Scientist: The target is the FeoB cytosolic helical domain-containing protein from Methanothrix: MPFIPAAASCGVLRLKINKVEEVIKECTALNGKYPKRWLAIKMLEGDERVMEQTRADLSSSQLAKILCIIKAGEAAIK

The starting binder is a nanobody, numbered sequentially along its chain: QVQLQESGGGLVQAGGSLRLSCAASGSSISRYIAGWYRQAPGKQREFVAISYLSMSADAGSVKGRFTISRDNAKNTVYLQMNSLEPEDTAVYYCNVADGYVNYWGQGTQVTVSA

The predicted pose of the binder on its target:
């Protein structure tokens, strides 16, 4: 399932990349394992291998935040 | 296009259990992000649980009581709700989405009596 929008350079995509990157920065278990922005982009691309490789390093809260950011529409976690 | 139909809601006494089902039609949901959300009267819709591939997560307030699962062969998403409390009373909505599309069910009422 591709998550890549047809207009890959739009401001909405950049905002989502920034939001996912902020969640990754909070995850100390990932420190030093991946370039953080690269990882955010891979998660937004729906890269299944990257998602599986990192799942053990993400807390339940962090995973929920990332998945809610990736999906279309409003699905805010408060 | 994906159509979602929730079922399994109803009236249950506190401490009881319910299993909600969300049957999808139109196309396979195996590669979508699936989730459950709820909205109590006078409140904003809140996140309950979410799943993608082999991963799942739930809201802190329901941790340990609610479990999201899916059966891709039946194209169906589930929410197992245990140890229900009156505060869980809400309309529960199924959601499936990717980066382009976002589908919602109509909702199913769950009412938990004291």

Where do they meet?

Colleague: Mostly on the target's helices. Binder residues I33, F47, I50, Y52, M55 and A57 cover a largely hydrophobic patch including target M51, L63, A64, L67, C68 and I70. Binder R31 forms a salt bridge with target E48, while binder Y37 and N95 hydrogen-bond to target K71. Every structure and every effect on binding here is computed, not measured.

Scientist: Each trial mutates the incumbent, the best design so far. Is binding lost with M55F, in CDR2?

Colleague: Yes, predicted binding declines. Phenylalanine keeps methionine's contacts with target M51, R55 and L63 and adds E52. The contacts don't explain the drop, though a flexible chain may fit here better than a rigid ring.

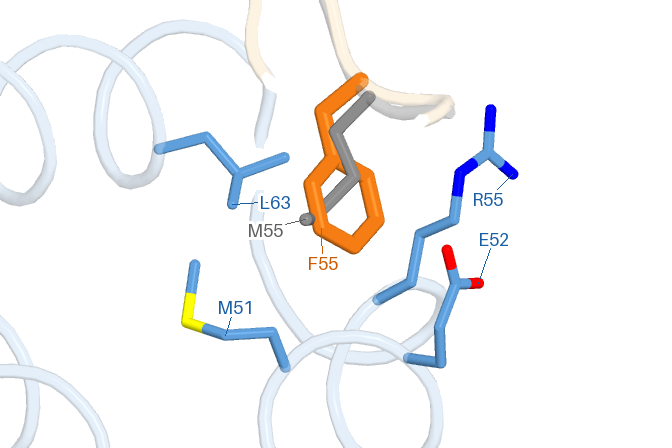
M55F near target M51, E52, R55 and L63, with the old side chain gray, the new one orange and target residues blue. Only one of the repeated predictions is pictured each time, with dashes for its possible hydrogen bonds; only those that persist from model to model count as bonds in the text.

Scientist: Say what A97Q, in CDR3, does to the interaction.

Colleague: It loosens the predicted interaction greatly. Alanine rests against target K71, whereas the glutamine variant has no reliable placement. A polar amide may be unwelcome beside the lysine's hydrocarbon stem.

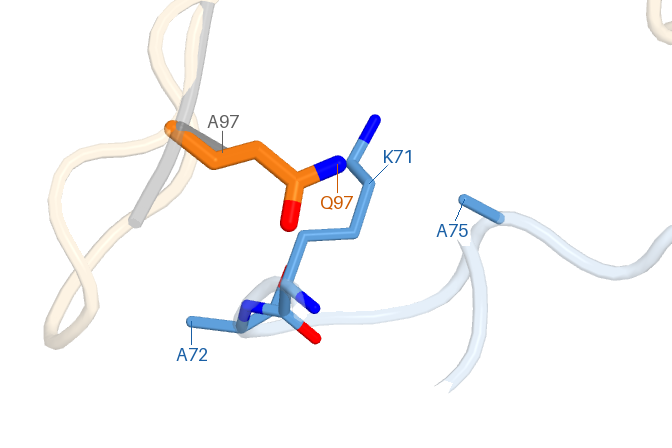
A97Q laid onto the earlier design's pose, near target K71, A72 and A75.

Scientist: So if I introduce A97W, does binding go down?

Colleague: No, it's predicted to go up, and A97W joins the incumbent. Tryptophan lies against target I70 as well as K71. Binder N102 gains hydrogen bonds to K71, although binder I33 leaves target L67. Size alone evidently wasn't glutamine's problem; this spot seems to favor a broad hydrophobic face.

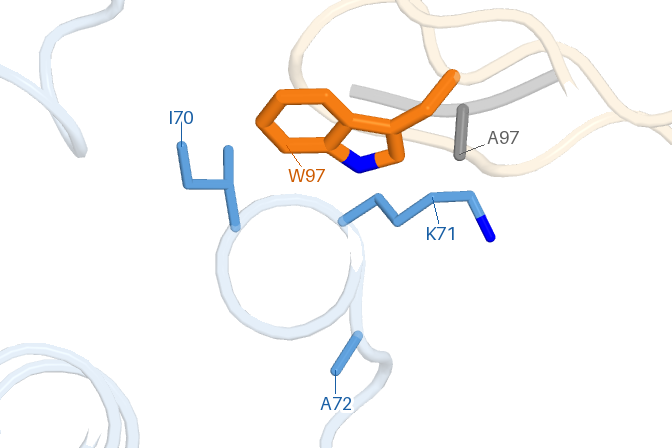
A97W near target I70, K71 and A72.

Scientist: Does I33Q, in CDR1, give better affinity than the incumbent has?

Colleague: No, far poorer predicted affinity. Isoleucine touches target I70; glutamine instead meets target L67 and hydrogen-bonds to its backbone. Binder I50 also loses target A64 and C68. The new bond probably cannot repay the disturbed hydrophobic packing.

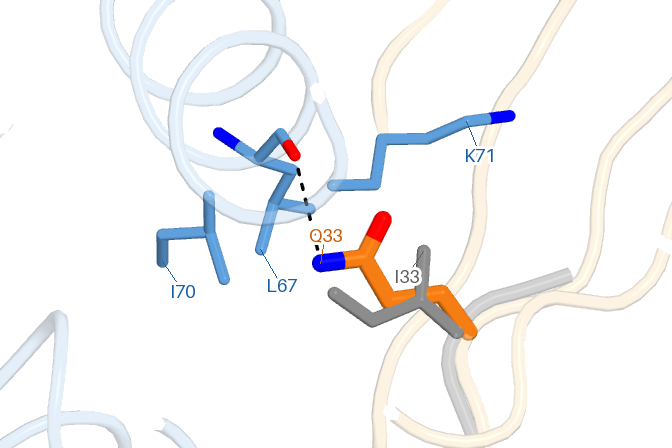
I33Q near target L67, I70 and K71.

Scientist: Is binding lost with A57R, in CDR2?

Colleague: Yes, predicted binding declines sharply. Alanine sits close against target S60 and A64, and with arginine the complex cannot be placed with confidence. There may be too little room for a long, charged chain.

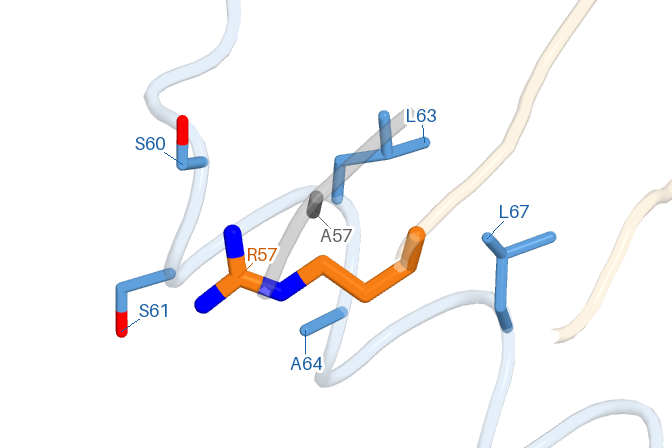
A57R near target S60, L63 and A64.

Scientist: Say what L53Y, also in CDR2, does to the interaction.

Colleague: It loosens it considerably in the prediction. Tyrosine touches target E48 as leucine does, but binder R31 loses its salt bridge to that glutamate. The ring may displace the charge pair, and new binder contacts with target F3 don't compensate.

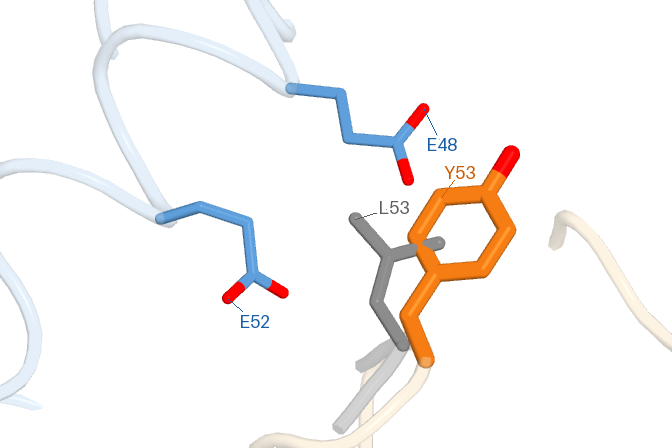
L53Y near target E48 and E52.

Scientist: So if I introduce N102D, in CDR3, does binding go down?

Colleague: Yes, it's predicted to drop. Asparagine hydrogen-bonds to both the side chain and backbone of target K71, and aspartate trades that for a salt bridge. The charges match, but aspartate lacks the amide's hydrogen-bond donor, which may matter more.

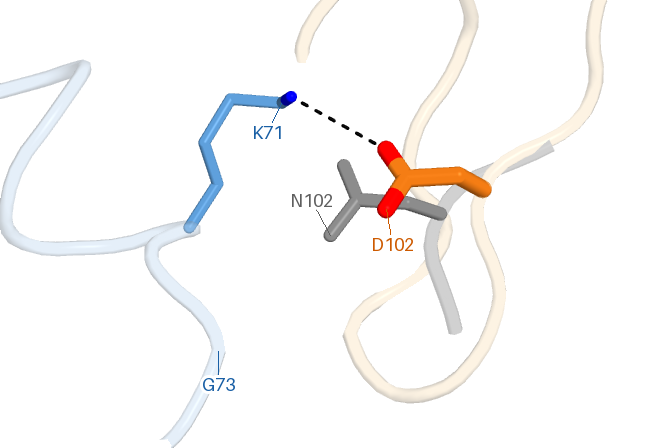
N102D near target K71 and G73.

Scientist: Does N102Q give better affinity than the incumbent has?

Colleague: No, much poorer predicted affinity, and no dependable pose. Glutamine retains the amide but is one carbon longer. Taken with aspartate, this suggests target K71 is best met by asparagine's particular chemistry and reach.

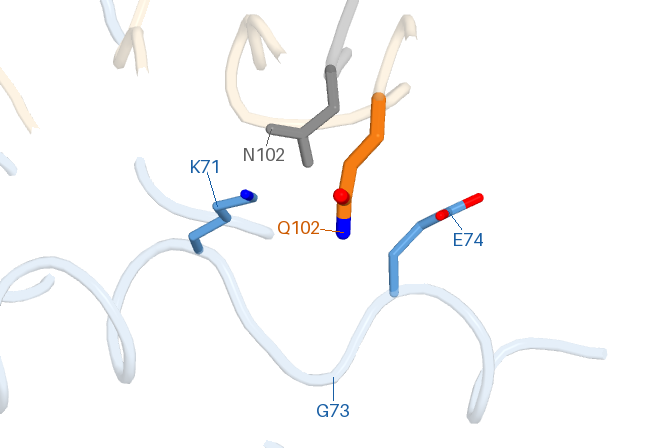
N102Q near target K71, G73 and E74.

Scientist: Is binding lost with S30R, in CDR1?

Colleague: No, the prediction is a gain, and S30R is carried forward. Serine has no consistent target contact, while arginine joins binder R31 in pairing with target E48. The pose shifts too: R31 hydrogen-bonds to the backbone of target G46, while binder Y52 loses its own bond there and reaches target I70. The added salt bridge plausibly helps, though the shift may contribute.

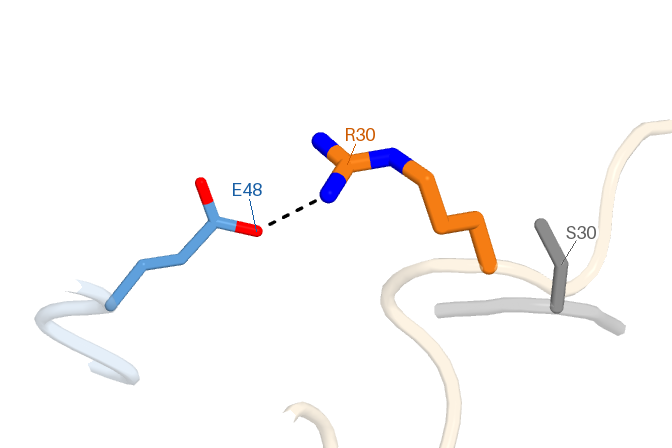
S30R near target E48.

Scientist: Say what Y52R, in CDR2, does to the interaction.

Colleague: It tightens the predicted interaction, so the incumbent now carries A97W/S30R/Y52R. Tyrosine touches target F3, G46, M51, L67 and I70. Arginine keeps M51 and L67 and hydrogen-bonds to the backbone of target M43 and L44. Its stem apparently supplies hydrophobic contact while its tip reaches backbone carbonyls.

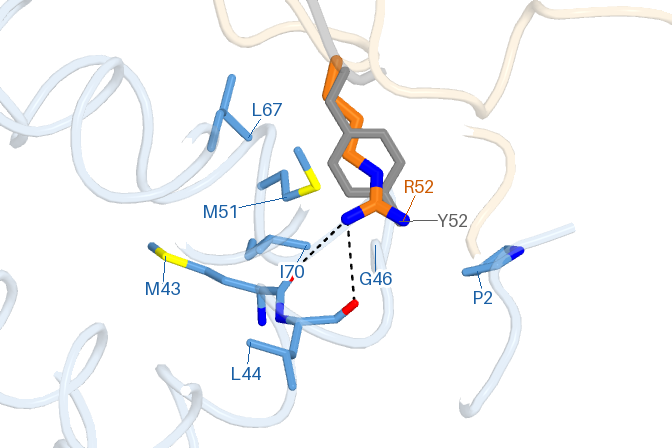
Y52R near target M43, L44, M51 and L67.

Scientist: So if I introduce A57M, does binding go down?

Colleague: Yes, predicted binding drops steeply, leaving no trustworthy pose. Alanine now nestles against target S60, L63 and A64. Uncharged methionine fares badly just as arginine does, so crowding is the likelier explanation for both.

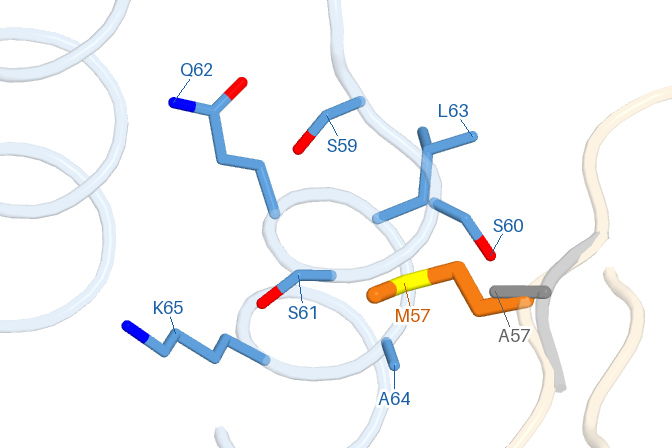
A57M laid onto the earlier design's pose, near target S60, L63 and A64.

Scientist: Does R52N give better affinity than the incumbent has?

Colleague: No, far poorer predicted affinity, and the binder's placement becomes uncertain. Asparagine is probably too short to reach the backbone of target M43 and L44, and offers M51 and L67 less hydrophobic surface than arginine or tyrosine.

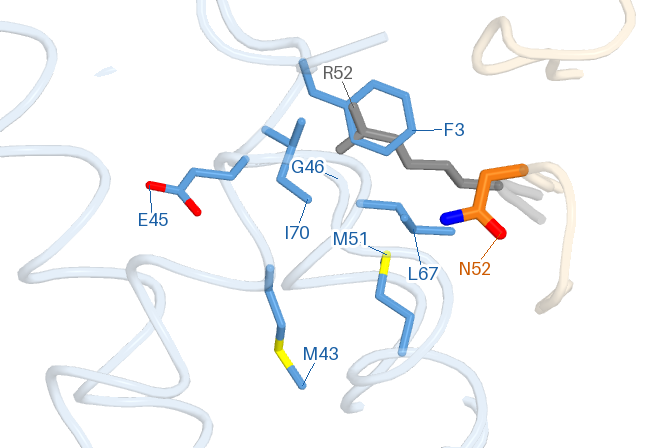
R52N near target M43, M51 and L67.

Scientist: Is binding lost with R52Q?

Colleague: Yes, predicted binding declines heavily. Glutamine touches target F3 and L67 but gives up M51 and the backbone bonds to M43 and L44. New hydrogen bonds from binder S54 to target E52 and R55 don't rescue it. Neither amide seems to have the reach this position needs.

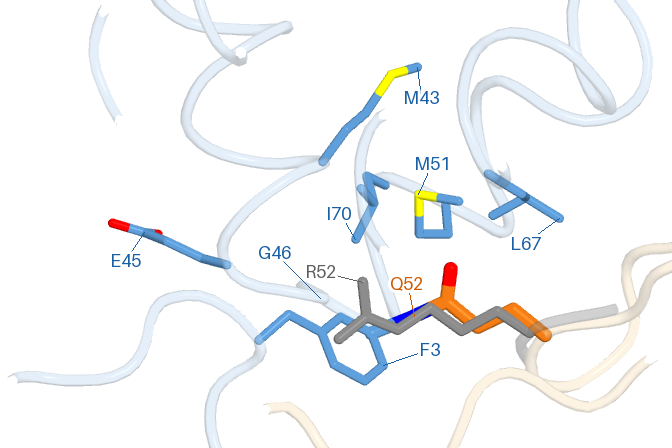
R52Q near target F3, M43, M51 and L67.

Scientist: Say what Y100F, in CDR3, does to the interaction.

Colleague: Nothing notable; the predicted interaction holds, and the incumbent keeps tyrosine. That residue rests on target A7, while phenylalanine only grazes A6 and A7. The hydroxyl appears to matter little.

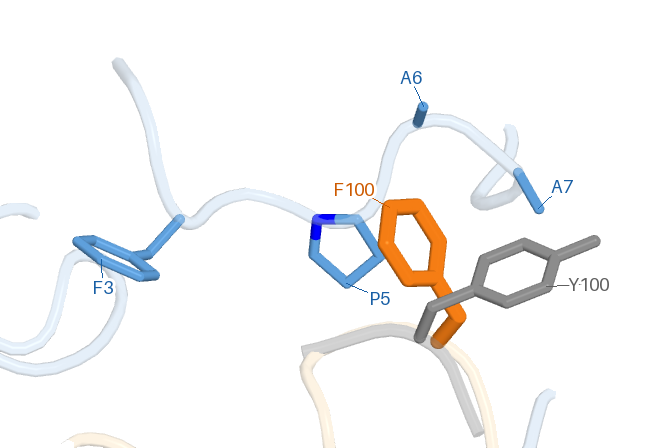
Y100F near target A6 and A7.

Scientist: So if I introduce D98W, also in CDR3, does binding go down?

Colleague: Yes, it's predicted to drop a long way. Aspartate has no persistent contact in the incumbent, and tryptophan finds target F3, while binder D58 loses its hydrogen bond to target S60. These changes don't clearly explain so large a fall; aspartate might help shape its own loop.

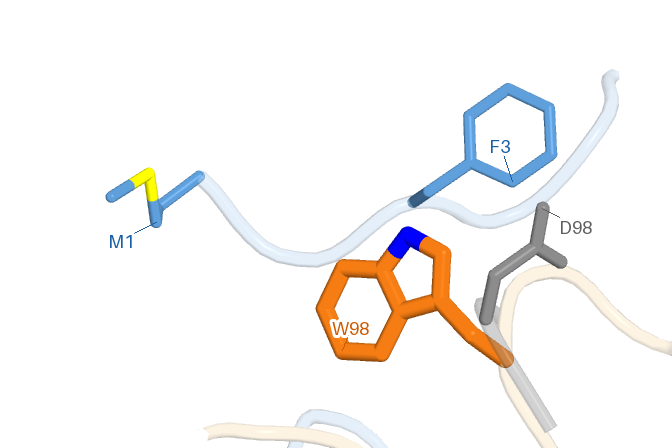
D98W near target M1 and F3.

Scientist: Does R31E, in CDR1, give better affinity than the incumbent has?

Colleague: No, much poorer predicted affinity. Arginine pairs with target E48 and hydrogen-bonds to the backbone of G46, whereas glutamate makes no lasting contact. Reversing the charge removes those links and probably repels E48.

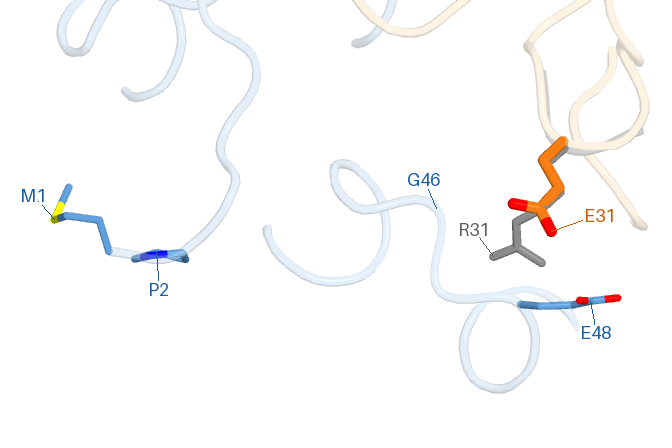
R31E near target G46 and E48.

Scientist: Is binding lost with I50R, in CDR2?

Colleague: Yes, predicted binding declines severely, and no convincing pose emerges. Isoleucine lies against target L67 and C68. Arginine would presumably bury a charge in that hydrophobic patch, near the positive target K71.

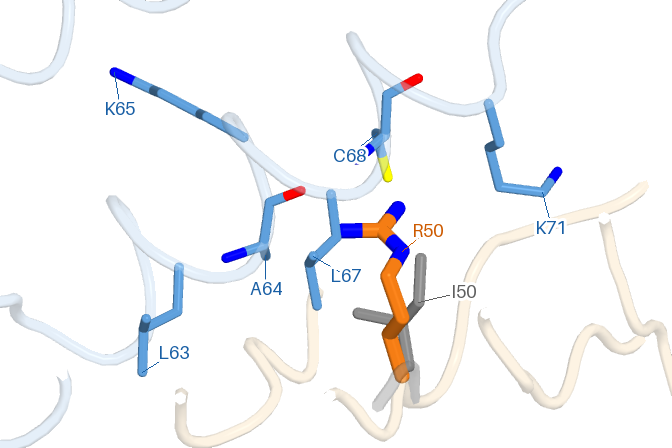
I50R laid onto the earlier design's pose, near target L67, C68 and K71.

Scientist: Which design comes out best overall?

Colleague: S30R/Y52R/A97W, which has a confidently modelled interface and is predicted to bind far better than the starting nanobody. Its sequence is: QVQLQESGGGLVQAGGSLRLSCAASGSSIRRYIAGWYRQAPGKQREFVAISRLSMSADAGSVKGRFTISRDNAKNTVYLQMNSLEPEDTAVYYCNVWDGYVNYWGQGTQVTVSA

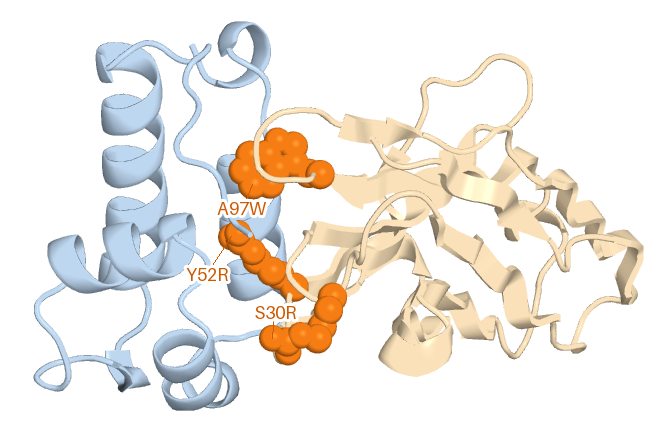
The whole final complex, with the target pale blue, the binder pale orange and the side chains at 30, 52 and 97 as orange spheres.

Scientist: What does this target want from a binder?

Colleague: The predictions favor hydrophobic cover for its helices, with well-placed polar groups around it. On the binder, that means isoleucine at 33 and 50 for target L67, C68 and I70, flexible methionine at 55, small alanine at 57, and tryptophan at 97 against target I70 and K71.

They favor arginine at binder 30 and 31 for target E48, and at 52 to reach past target M51 and L67 to the backbone of M43 and L44. Target K71 is best served by asparagine at binder 102, alongside binder Y37 and N95, whose roles no mutation tests. Binder 100 tolerates tyrosine or phenylalanine.

They disfavor bulk at binder 57, the aromatic replacements tried at 53, 55 and 98, glutamine at 33 or 97, arginine at 50, amides at 52, negative charge at 31, and aspartate or glutamine at 102. An added contact is no guarantee: several variants reach target F3 and are still predicted to bind worse.